Mutating a nanobody against a Bacteroidota stress responsive protein

The starting design is a 118-residue nanobody that sits against a mostly helical patch on a stress responsive protein from Bacteroidota. All structures and binding outcomes here are computed predictions, and none comes from an experiment.

Target sequence: MIRHIVMFKLKQEYSAEEKAKYAAEIKEKLVMLPAKIPVIKKYEVGLDVLQTDRSYDIVLIAEFEDIKALDKYTVHPDHQEAVVLIRKHRNEIAVLDYKF

Starting nanobody: EVQLQESGGGLVQAGGSLRLSCAASGSGFSTSVAGWYRQAPGKQREVVAVISSTGFAKYVDSVKGRFTISRDNAKNTVYLQMNSLKPEDTAVYYCNVEILKPGYYEEWGKGTLVTVSS

This is the structural model for those sequences.
């Protein structure tokens, strides 16, 4: 199994209200993906609650059977629409993929 | 791996138009997410427009209705049509391509200068 973890920081010039609005929009787009992309085994989207200087704003945690399943997810048209939305609003991204 | 070459920048009067092109070499462009970013003097690089491999696009609010991002996967090229240009659009414009296949990598072009005079 592969666990896929992605974190985003939204644009620093966004107000707290703007960050909350765009984070919710991104989460809504992401949580619809499991219904459209069969290779997704587990899928969780979380919004940060502490909002410290070191905090990211959004986390995605997903599980796939193998790297081939992860690749099918990453190139999937519905996933790419979410990536386009995220890239409009994000300042930073961090990614980690590991076997378990 | 992919290498990017921008073209189409220059000096233009306010209200004018320019079309930027970004030619990609290498493999993986047809499954990429591509975009145009810009950086004005003394400012951070900001997104202008992003487009999926199938043509789904989003724009920053300041350029909506004036700029159009498009792509030609057969030519490995992404375009930015810039209409109704304003002095605040003056910046170095950068092409970006994110390859979503194994190896997860992105590339940036060297940038092309767009200057909009009043």
């Amino acid at each position: 199994m592969i666990r896929h973890i992605v974190m985003f920081k939204l644009k620093q010039e966004y107000s707290a209200e703007e960050k909350a609005k765009y984070a919710a929009e991104i989460k809504e787009k992401l949580v619809m993906l499991p219904a459209k992309i069969p290779v997704i085994k587990k899928y969780e989207v979380g919004l940060d609650v502490l909002q410290t200087d070191r905090s990211y704003d959004i986390v995605l945690i997903a599980e796939f059977e193998d790297i081939k399943a992860l690749d099918k997810y990453t190139v999937h048209p519905d996933h790419q629409e979410a990536v386009v939305l995220i890239r409009k609003h994000r300042n930073e991204i961090a990614v980690l993929d590991y076997k378990f | 791996e992919v290498q990017l070459q921008e073209s189409g920048g220059g000096l233009v009067q306010a209200g004018g138009s320019l079309r930027l092109s970004c030619a990609a070499s290498g493999s993986g462009f047809s499954t990429s997410v591509a975009g145009w970013y810009r950086q004005a003097p003394g400012k951070q690089r900001e997104v202008v427009a992003v487009i999926s491999s199938t043509g789904f696009a989003k724009y920053v609010d300041s350029v909506k209705g004036r700029f159009t991002i498009s792509r030609d996967n057969a030519k490995n090229t992404v375009y930015l049509q810039m209409n109704s240009l304003k002095p605040e659009d003056t910046a170095v414009y950068y092409c970006n391509v994110e390859i979503l296949k194994p190896g997860y990598y992105e590339e940036w072009g060297k940038g092309t200068l767009v200057t909009v005079s009043s």

Numbering runs sequentially along each chain rather than by an antibody scheme. The nanobody's CDR1 and CDR2 cover the target's Gln80, Glu81, Val83 and Val84, while CDR3 reaches over to Asp71 and Thr74. The target's Arg87 takes hydrogen bonds from the nanobody's Tyr37 and Asn96 and salt bridges from Glu98 and Glu106. Nearby, the target's Lys88 meets the nanobody's Val47 and the backbone of Tyr59, with the like-charged Lys64 close by.

Each round begins from the best design so far. Mutated residues always belong to the nanobody, and the residues they contact belong to the target.

Round 1 is Ile51→Pro + Glu98→Gln + Leu100→Ile. Ile51 grazes Val84, Glu98 pairs with Arg87, and Leu100 rests on Thr74 and Gln80. My guess from the prediction is that this weakens binding greatly. The variant has no reliable placement on the target, so there are no new contacts to read. Glutamine gives up the charge that suits Arg87 and proline may distort the strand, but their effects can't be separated.

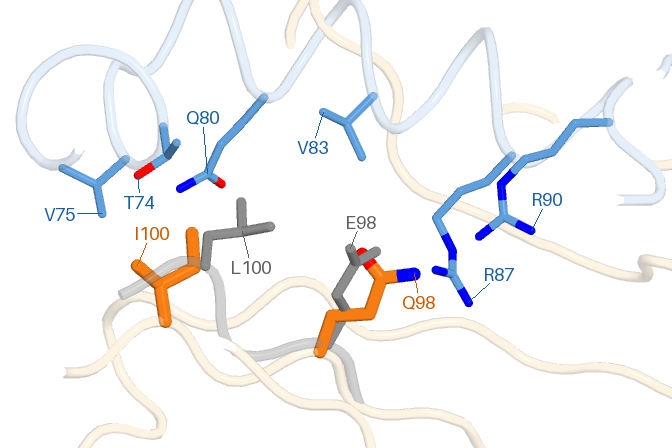
Leu100→Ile and Glu98→Gln overlaid on the earlier pose near Thr74, Gln80 and Arg87, with old side chains gray, new ones orange and target residues blue. Throughout, dashed lines are the polar contacts of just the one model drawn; the discussion ignores those that don't recur across predictions.

Round 2 is Ser52→Thr + Asn96→Glu + Tyr104→Pro. Ser52 lies against Gln80, Asn96 hydrogen-bonds to Arg87, and Tyr104 has no lasting contact. Following these mutations, the target is predicted to be bound far worse than by the best design so far. No dependable pose emerges. A third acid beside Arg87 could repel the existing glutamates, or proline could bend CDR3.

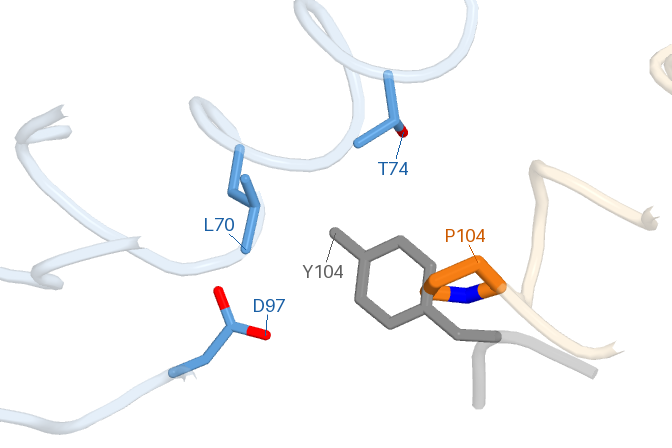
Tyr104→Pro overlaid on the earlier pose, with the target's Leu70, Thr74 and Asp97.

Round 3 is Val50→Leu + Phe56→Tyr + Glu98→Asn. Val50 sits on Val84 and Arg87, Phe56 covers Glu81 and Val84, and Glu98 holds its salt bridge. Compared with the best design so far, this binder shows a large predicted loss of affinity. Its position is uncertain. The first two swaps look conservative, but both add size at existing contacts, and asparagine cannot balance the charge of Arg87.

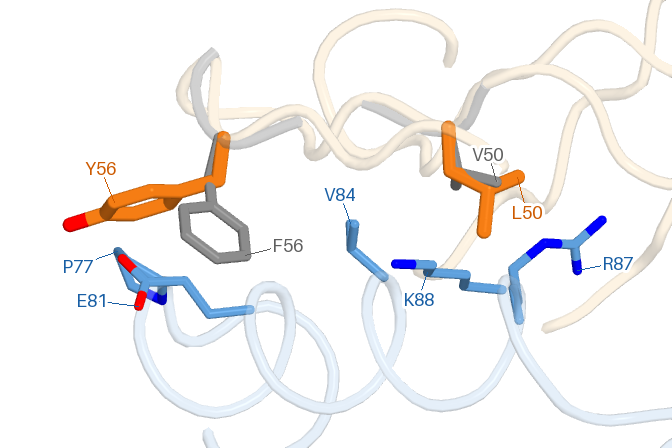
Val50→Leu and Phe56→Tyr overlaid on the earlier pose near Glu81, Val84 and Arg87.

Round 4 is Ser32→Leu + Ser52→Phe + Phe56→Lys. Ser32 brushes Gln80, Ser52 sits against it, and Phe56 lies over Glu81 and Val84. I expect this to weaken binding a great deal. The modelled complex is too uncertain to interpret. Two large residues may crowd Gln80, and although lysine could pair with Glu81, it offers Val84 no flat hydrophobic face.

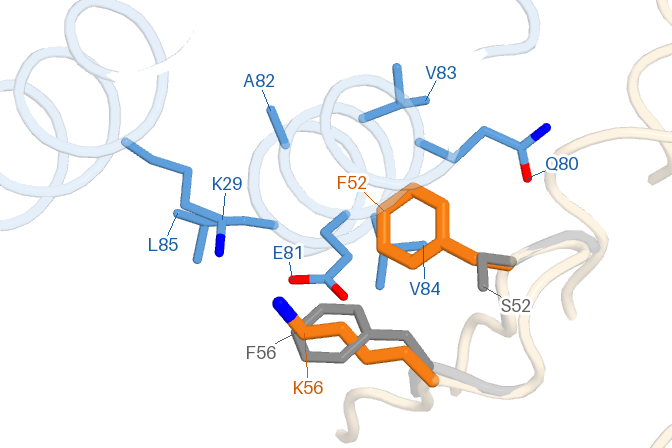
Ser52→Phe and Phe56→Lys overlaid on the earlier pose near Gln80, Glu81 and Val84.

Round 5 is Ala34→Val + Glu98→Asp + Lys101→Pro. Ala34 has no steady partner, Glu98 bridges to Arg87, and Lys101 just reaches Asp71. After this change, the target should be bound far worse, according to the prediction. Again no trustworthy pose is found. Aspartate keeps the charge but may be too short for Arg87, and proline may reshape CDR3.

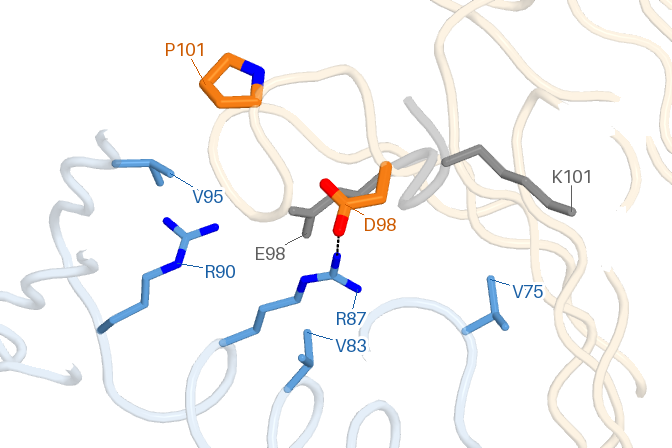
Glu98→Asp and Lys101→Pro, with the target's Val75, Arg87 and Arg90.

Round 6 is Ser53→Gln + Ala57→Trp + Asn96→Tyr. Ser53 hydrogen-bonds to Gln80 through both backbone and side chain, Ala57 skims Val84, and Asn96 bonds to Arg87. Against the best design so far, computed affinity falls sharply. The nanobody finds no clear position. All three replacements are larger, so crowding is plausible.

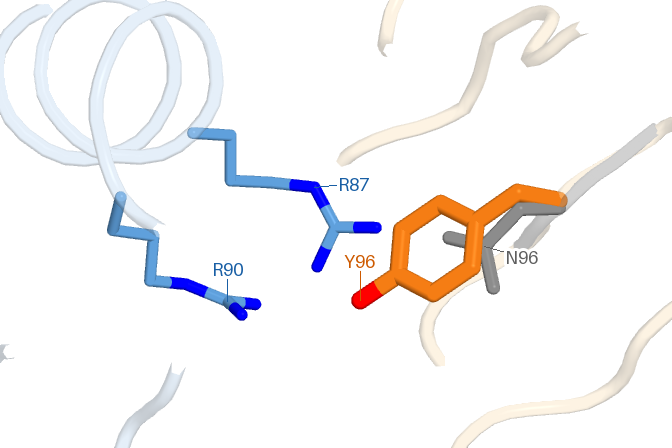
Asn96→Tyr overlaid on the earlier pose beside Arg87 and Arg90.

Round 7 is Ala34→Val + Lys58→Ala + Lys101→Arg. Ala34 makes no steady contact, Lys58 leans on Val84, and Lys101 grazes Asp71. My guess from the prediction is that this strengthens binding, and all three mutations are carried forward. Val34 still has no partner, Ala58 lightly touches Val84 and Lys88, and Arg101 settles against Asp71. Removing a positive charge near Lys88 may help, as may arginine's longer reach, though neither is tested alone. Val34 also appeared in round 5, which points to its companions for that loss.

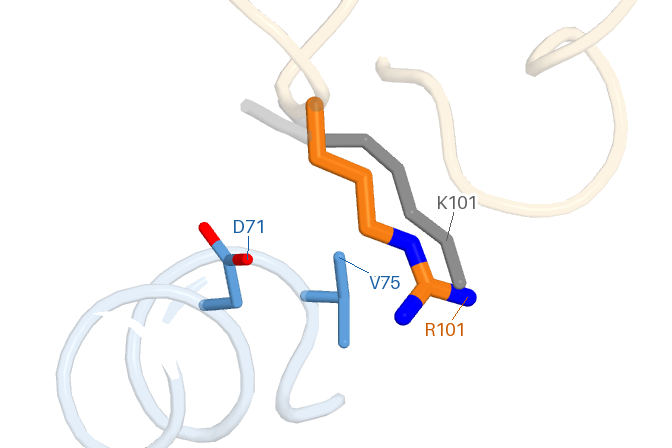
Lys101→Arg, with the target's Asp71 and Val75.

Round 8 is Ala57→Thr + Leu100→Met + Tyr104→Ala. Ala57 skims Val84, Leu100 now lies on Thr74, Val75 and Gln80, and Tyr104 brushes Ile93. Following these mutations, the target is predicted to be bound better, so this becomes the best design so far. Met100 keeps leucine's partners and adds Val83, Thr57 still only skims Val84, and Ala104 makes no steady contact. Elsewhere, Ala58 closes onto Lys88 and Pro102 onto Leu70. Flexible, unbranched methionine may fit this surface better, but the credit belongs to the set.

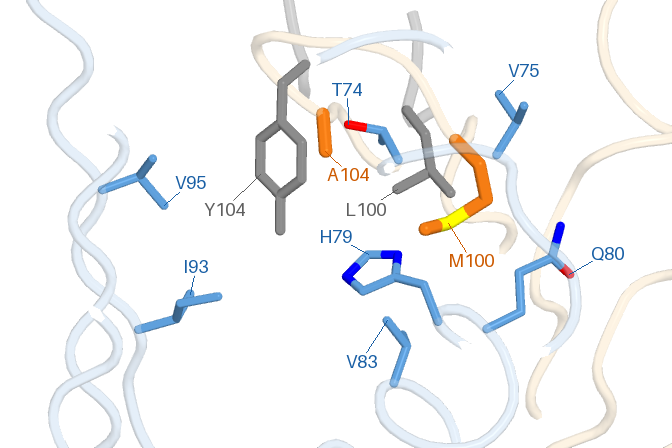
Leu100→Met and Tyr104→Ala, with the target's Thr74, Val75, Gln80, Val83 and Ile93.

Round 9 is Ile51→Phe + Ser53→His + Glu106→Met. Ile51 grazes Val84, Ser53 bonds to Gln80, and Glu106 forms a salt bridge with Arg87. Relative to the best design so far, this binder shows a large predicted loss of affinity. It cannot be placed reliably. Methionine removes a negative partner of Arg87, and histidine may be too bulky beside Gln80.

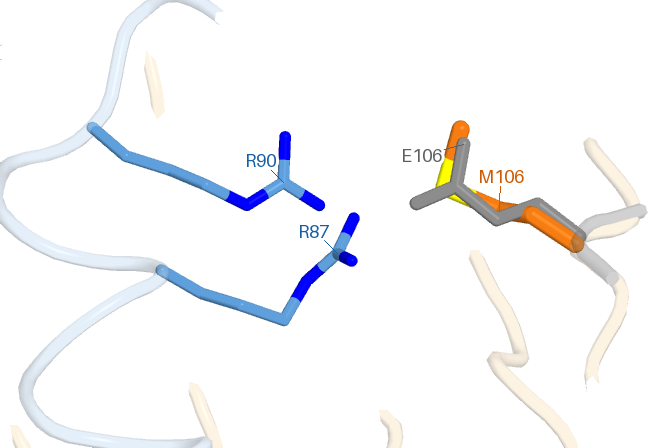
Glu106→Met overlaid on the earlier pose beside Arg87 and Arg90.

Round 10 is Thr54→Ser alone, at a residue that rests on Pro77. I expect it to weaken binding, and it is not kept. Serine hardly reaches Pro77. It retains the hydroxyl and lacks only a methyl group, so that small nonpolar contact with the proline ring probably matters.

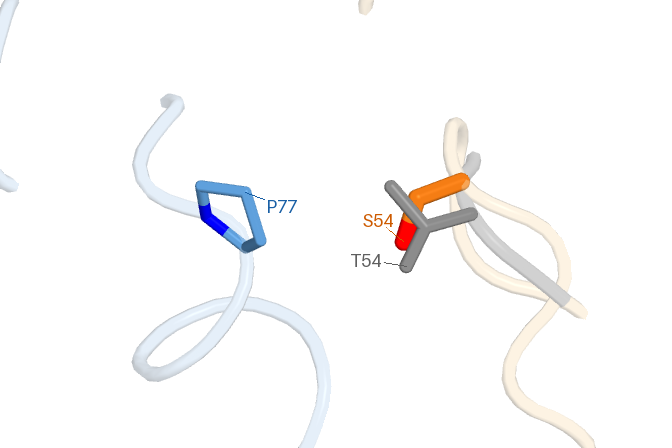
Thr54→Ser beside the target's Pro77.

Round 11 is Val50→Ile + Arg101→Tyr + Pro102→Met. Val50 sits on Val84 and Arg87, Arg101 now only brushes Asp71 and Thr74, and Pro102 lies against Leu70 and Asp71. With these mutations, the target is predicted to be bound far worse. Ile50 keeps the same partners, Tyr101 meets Asp71, and the backbone of Thr31 gains a hydrogen bond to Gln80. However, Met102 only grazes Asp71, and Met100 slips off Gln80. Proline may have been holding CDR3 in shape, though the other two mutations could contribute.

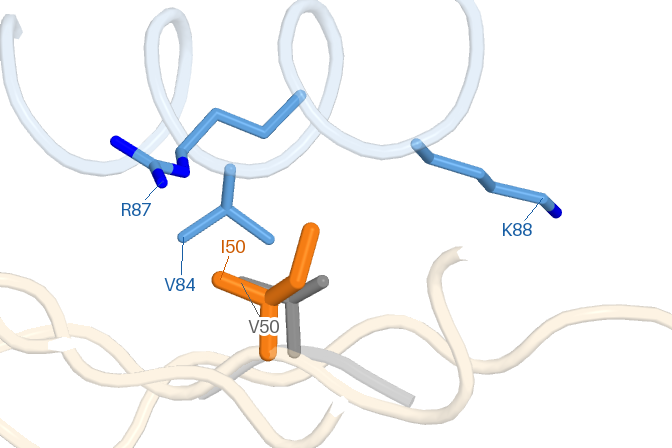
Val50→Ile, with the target's Val84, Arg87 and Lys88.

Round 12 is Val33→Met + Val50→Lys + Thr57→His. Val33 contacts Gln80 and Val83, Val50 contacts Val84 and Arg87, and Thr57 skims Val84. Compared with the best design so far, computed affinity is much lower. No convincing pose results. Lysine would put a positive charge next to Arg87, and both valines give way to longer chains that may not fit.

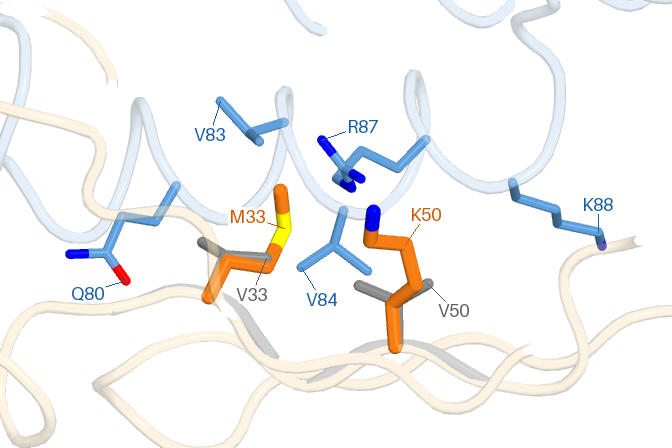
Val33→Met and Val50→Lys overlaid on the earlier pose near Gln80, Val83, Val84 and Arg87.

Round 13 is Val33→Asn + Ser53→Asn + Arg101→Leu. Val33 lies on Gln80 and Val83, Ser53 bonds to Gln80, and Arg101 brushes Asp71 and Thr74. My guess from the prediction is that this weakens binding severely. The pose is again unresolved. Asn33 would press a polar amide against nonpolar Val83, one of several possible causes.

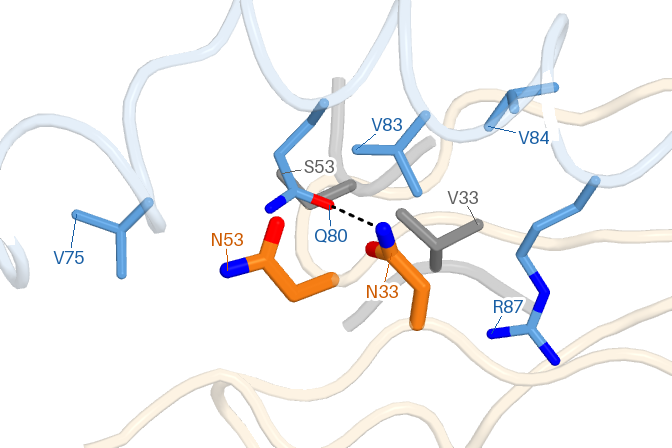
Val33→Asn and Ser53→Asn, with the target's Val75, Gln80 and Val83.

Round 14 is Thr57→Ala + Ala58→Asp + Gly103→Arg. Thr57 skims Val84, Ala58 touches Lys88, and Gly103 has no steady partner. Following these mutations, the target is predicted to be bound worse. Asp58 does form a salt bridge with Lys88, Ala57 still skims Val84, and the backbone of Thr31 bonds to Gln80. But Arg103 finds no partner, Met100 loses Gln80, and Pro102 leaves Leu70 and Asp71. Replacing glycine may distort CDR3, costing more than the new salt bridge returns.

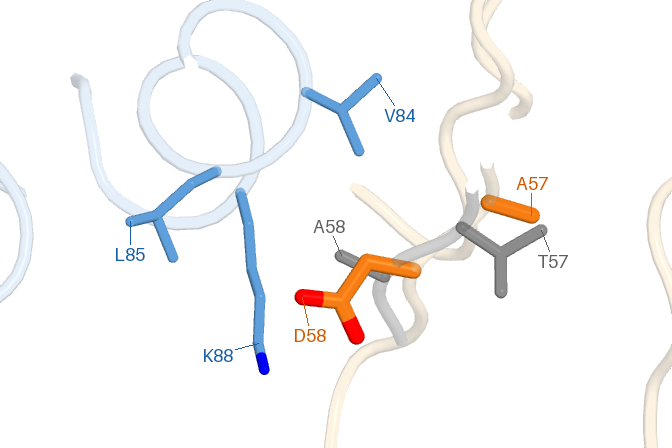
Ala58→Asp and Thr57→Ala near the target's Val84, Leu85 and Lys88.

Round 15 is Ser53→Asn alone, at the serine that hydrogen-bonds to Gln80. Against the best design so far, this binder shows a large predicted loss of affinity. Yet Asn53 keeps the bonds to Gln80, presses against it and adds a bond to the backbone of Val75, while Thr31 gains a backbone bond to Gln80. The contacts don't explain the loss. Glutamine and histidine here also came with large losses, so the position may need a small residue, and this mutation could account for round 13 by itself.

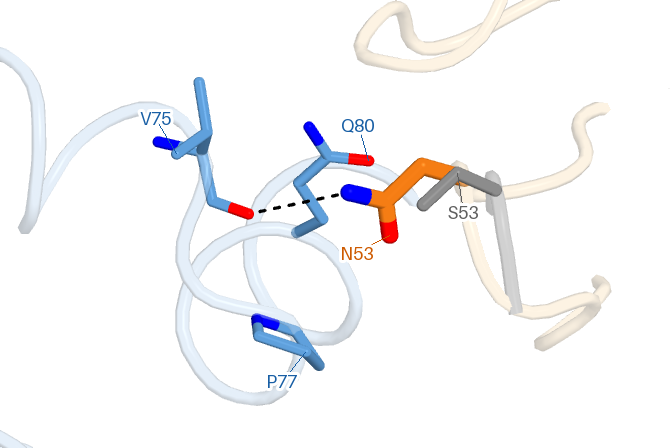
Ser53→Asn, with the target's Val75, Pro77 and Gln80.

Round 16 is Ser52→Ala + Phe56→Trp + Tyr59→Leu. Ser52 borders Gln80, Phe56 covers Glu81 and Val84, and the backbone of Tyr59 bonds to Lys88. I expect this to weaken binding considerably. Trp56 keeps the same partners, but Ala52 only grazes Gln80 and Val84, and Leu59 loses the bond to Lys88. A backbone bond needs no particular side chain, so its loss suggests that CDR2 has shifted, perhaps to accommodate the larger ring.

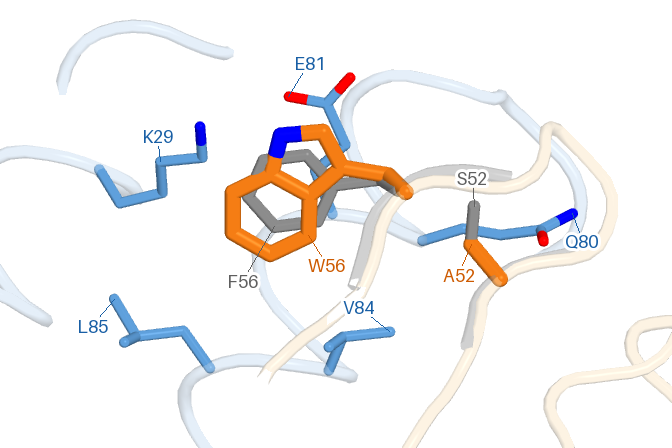
Phe56→Trp and Ser52→Ala near the target's Gln80, Glu81 and Val84.

Round 17 is Tyr105→Thr alone, at a CDR3 position with no steady target contact. Following this mutation, the target is predicted to be bound better, and it is carried forward. Threonine makes no steady contact either, so the contacts give no explanation. It favors extended strands and might steady the neighboring Glu106, but that is conjecture.

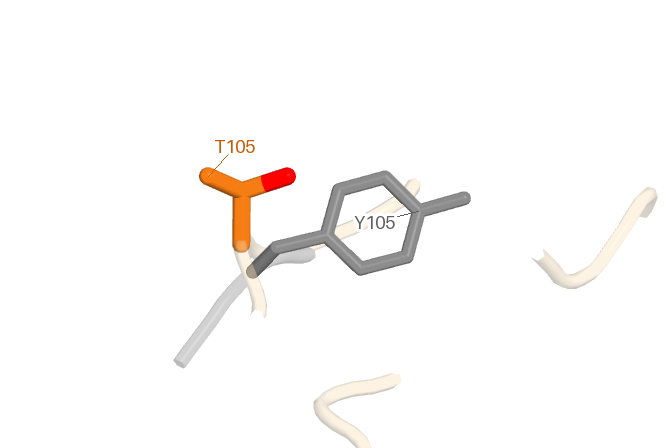
Tyr105→Thr, with no target residue close enough to be drawn.

Round 18 is Tyr59→Gln alone, where the backbone bonds to Lys88. Compared with the best design so far, predicted affinity is about unchanged, and tyrosine stays. Gln59 keeps the backbone bond, which suggests the ring is dispensable. The nanobody's Lys64 also ends up farther from the like-charged Lys88, without evident benefit.

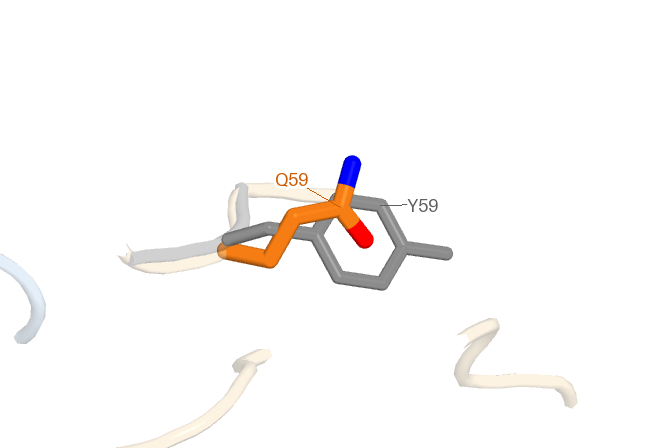
Tyr59→Gln, with no target residue near enough to be shown.

Round 19 is Val33→Ile + Phe56→Glu + Tyr59→Phe. Val33 meets Gln80 and Val83, Phe56 covers Glu81 and Val84, and Tyr59 holds Lys88 through its backbone. My guess from the prediction is that this weakens binding greatly. No reliable pose is found. Glu56 is my main suspect, since it removes the cover over Val84 and sets a negative charge beside Glu81.

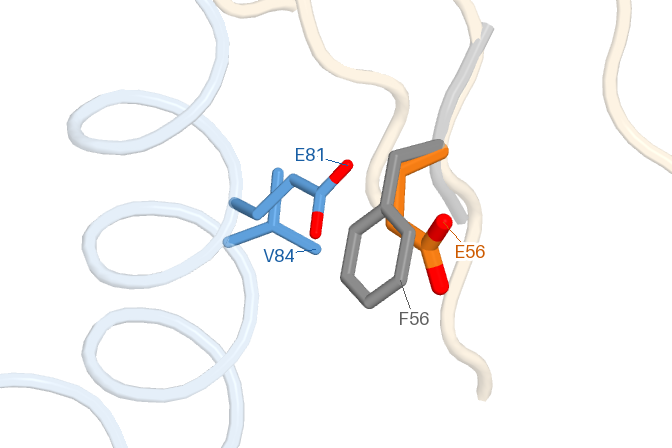
Phe56→Glu overlaid on the earlier pose beside Glu81 and Val84.

The best design overall comes from round 17 and carries Ala34→Val + Ala57→Thr + Lys58→Ala + Leu100→Met + Lys101→Arg + Tyr104→Ala + Tyr105→Thr. It is predicted to bind far better than the starting design, with a confidently modelled interface.

Final nanobody: EVQLQESGGGLVQAGGSLRLSCAASGSGFSTSVVGWYRQAPGKQREVVAVISSTGFTAYVDSVKGRFTISRDNAKNTVYLQMNSLKPEDTAVYYCNVEIMRPGATEEWGKGTLVTVSS

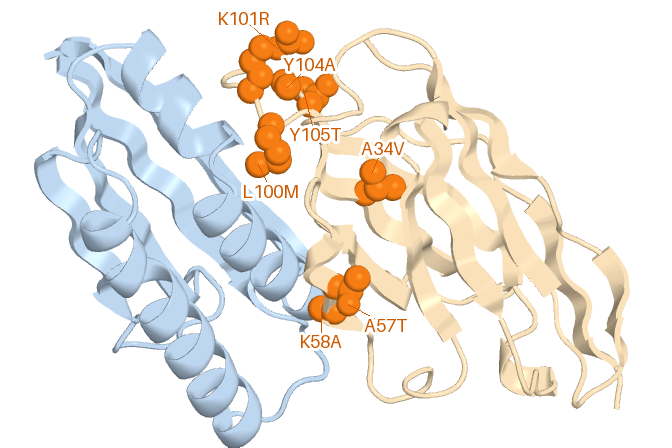
The whole final complex, with the target pale blue, the nanobody pale orange and side chains that differ from the start as orange spheres.

The predictions favor a binder that surrounds the target's Arg87 with hydrogen-bonding side chains at Tyr37 and Asn96 and full-length acids at Glu98 and Glu106, the last of which also bridges to Arg90 in the final design. Over the target's Gln80 to Val84, they favor compact valines at 33 and 50, small serines at 52 and 53, and phenylalanine at 56. Most of these were changed only in combination, so the firmest evidence is for Ser53, and for Thr54 with its methyl against Pro77.

Along the target's Leu70 to Val75, the predictions favor a CDR3 with flexible, hydrophobic Met100 followed by Arg101, Pro102 and Gly103, and with smaller residues replacing the tyrosines at 104 and 105. Near the target's Lys88, the better designs have a small neutral residue at 58, while position 59 tolerates glutamine with its backbone bond intact. The changes to avoid appear to be extra bulk around Gln80, like charges beside Arg87 or Glu81, and new prolines in the binding loops. An added hydrogen bond or salt bridge is not enough by itself to improve predicted binding.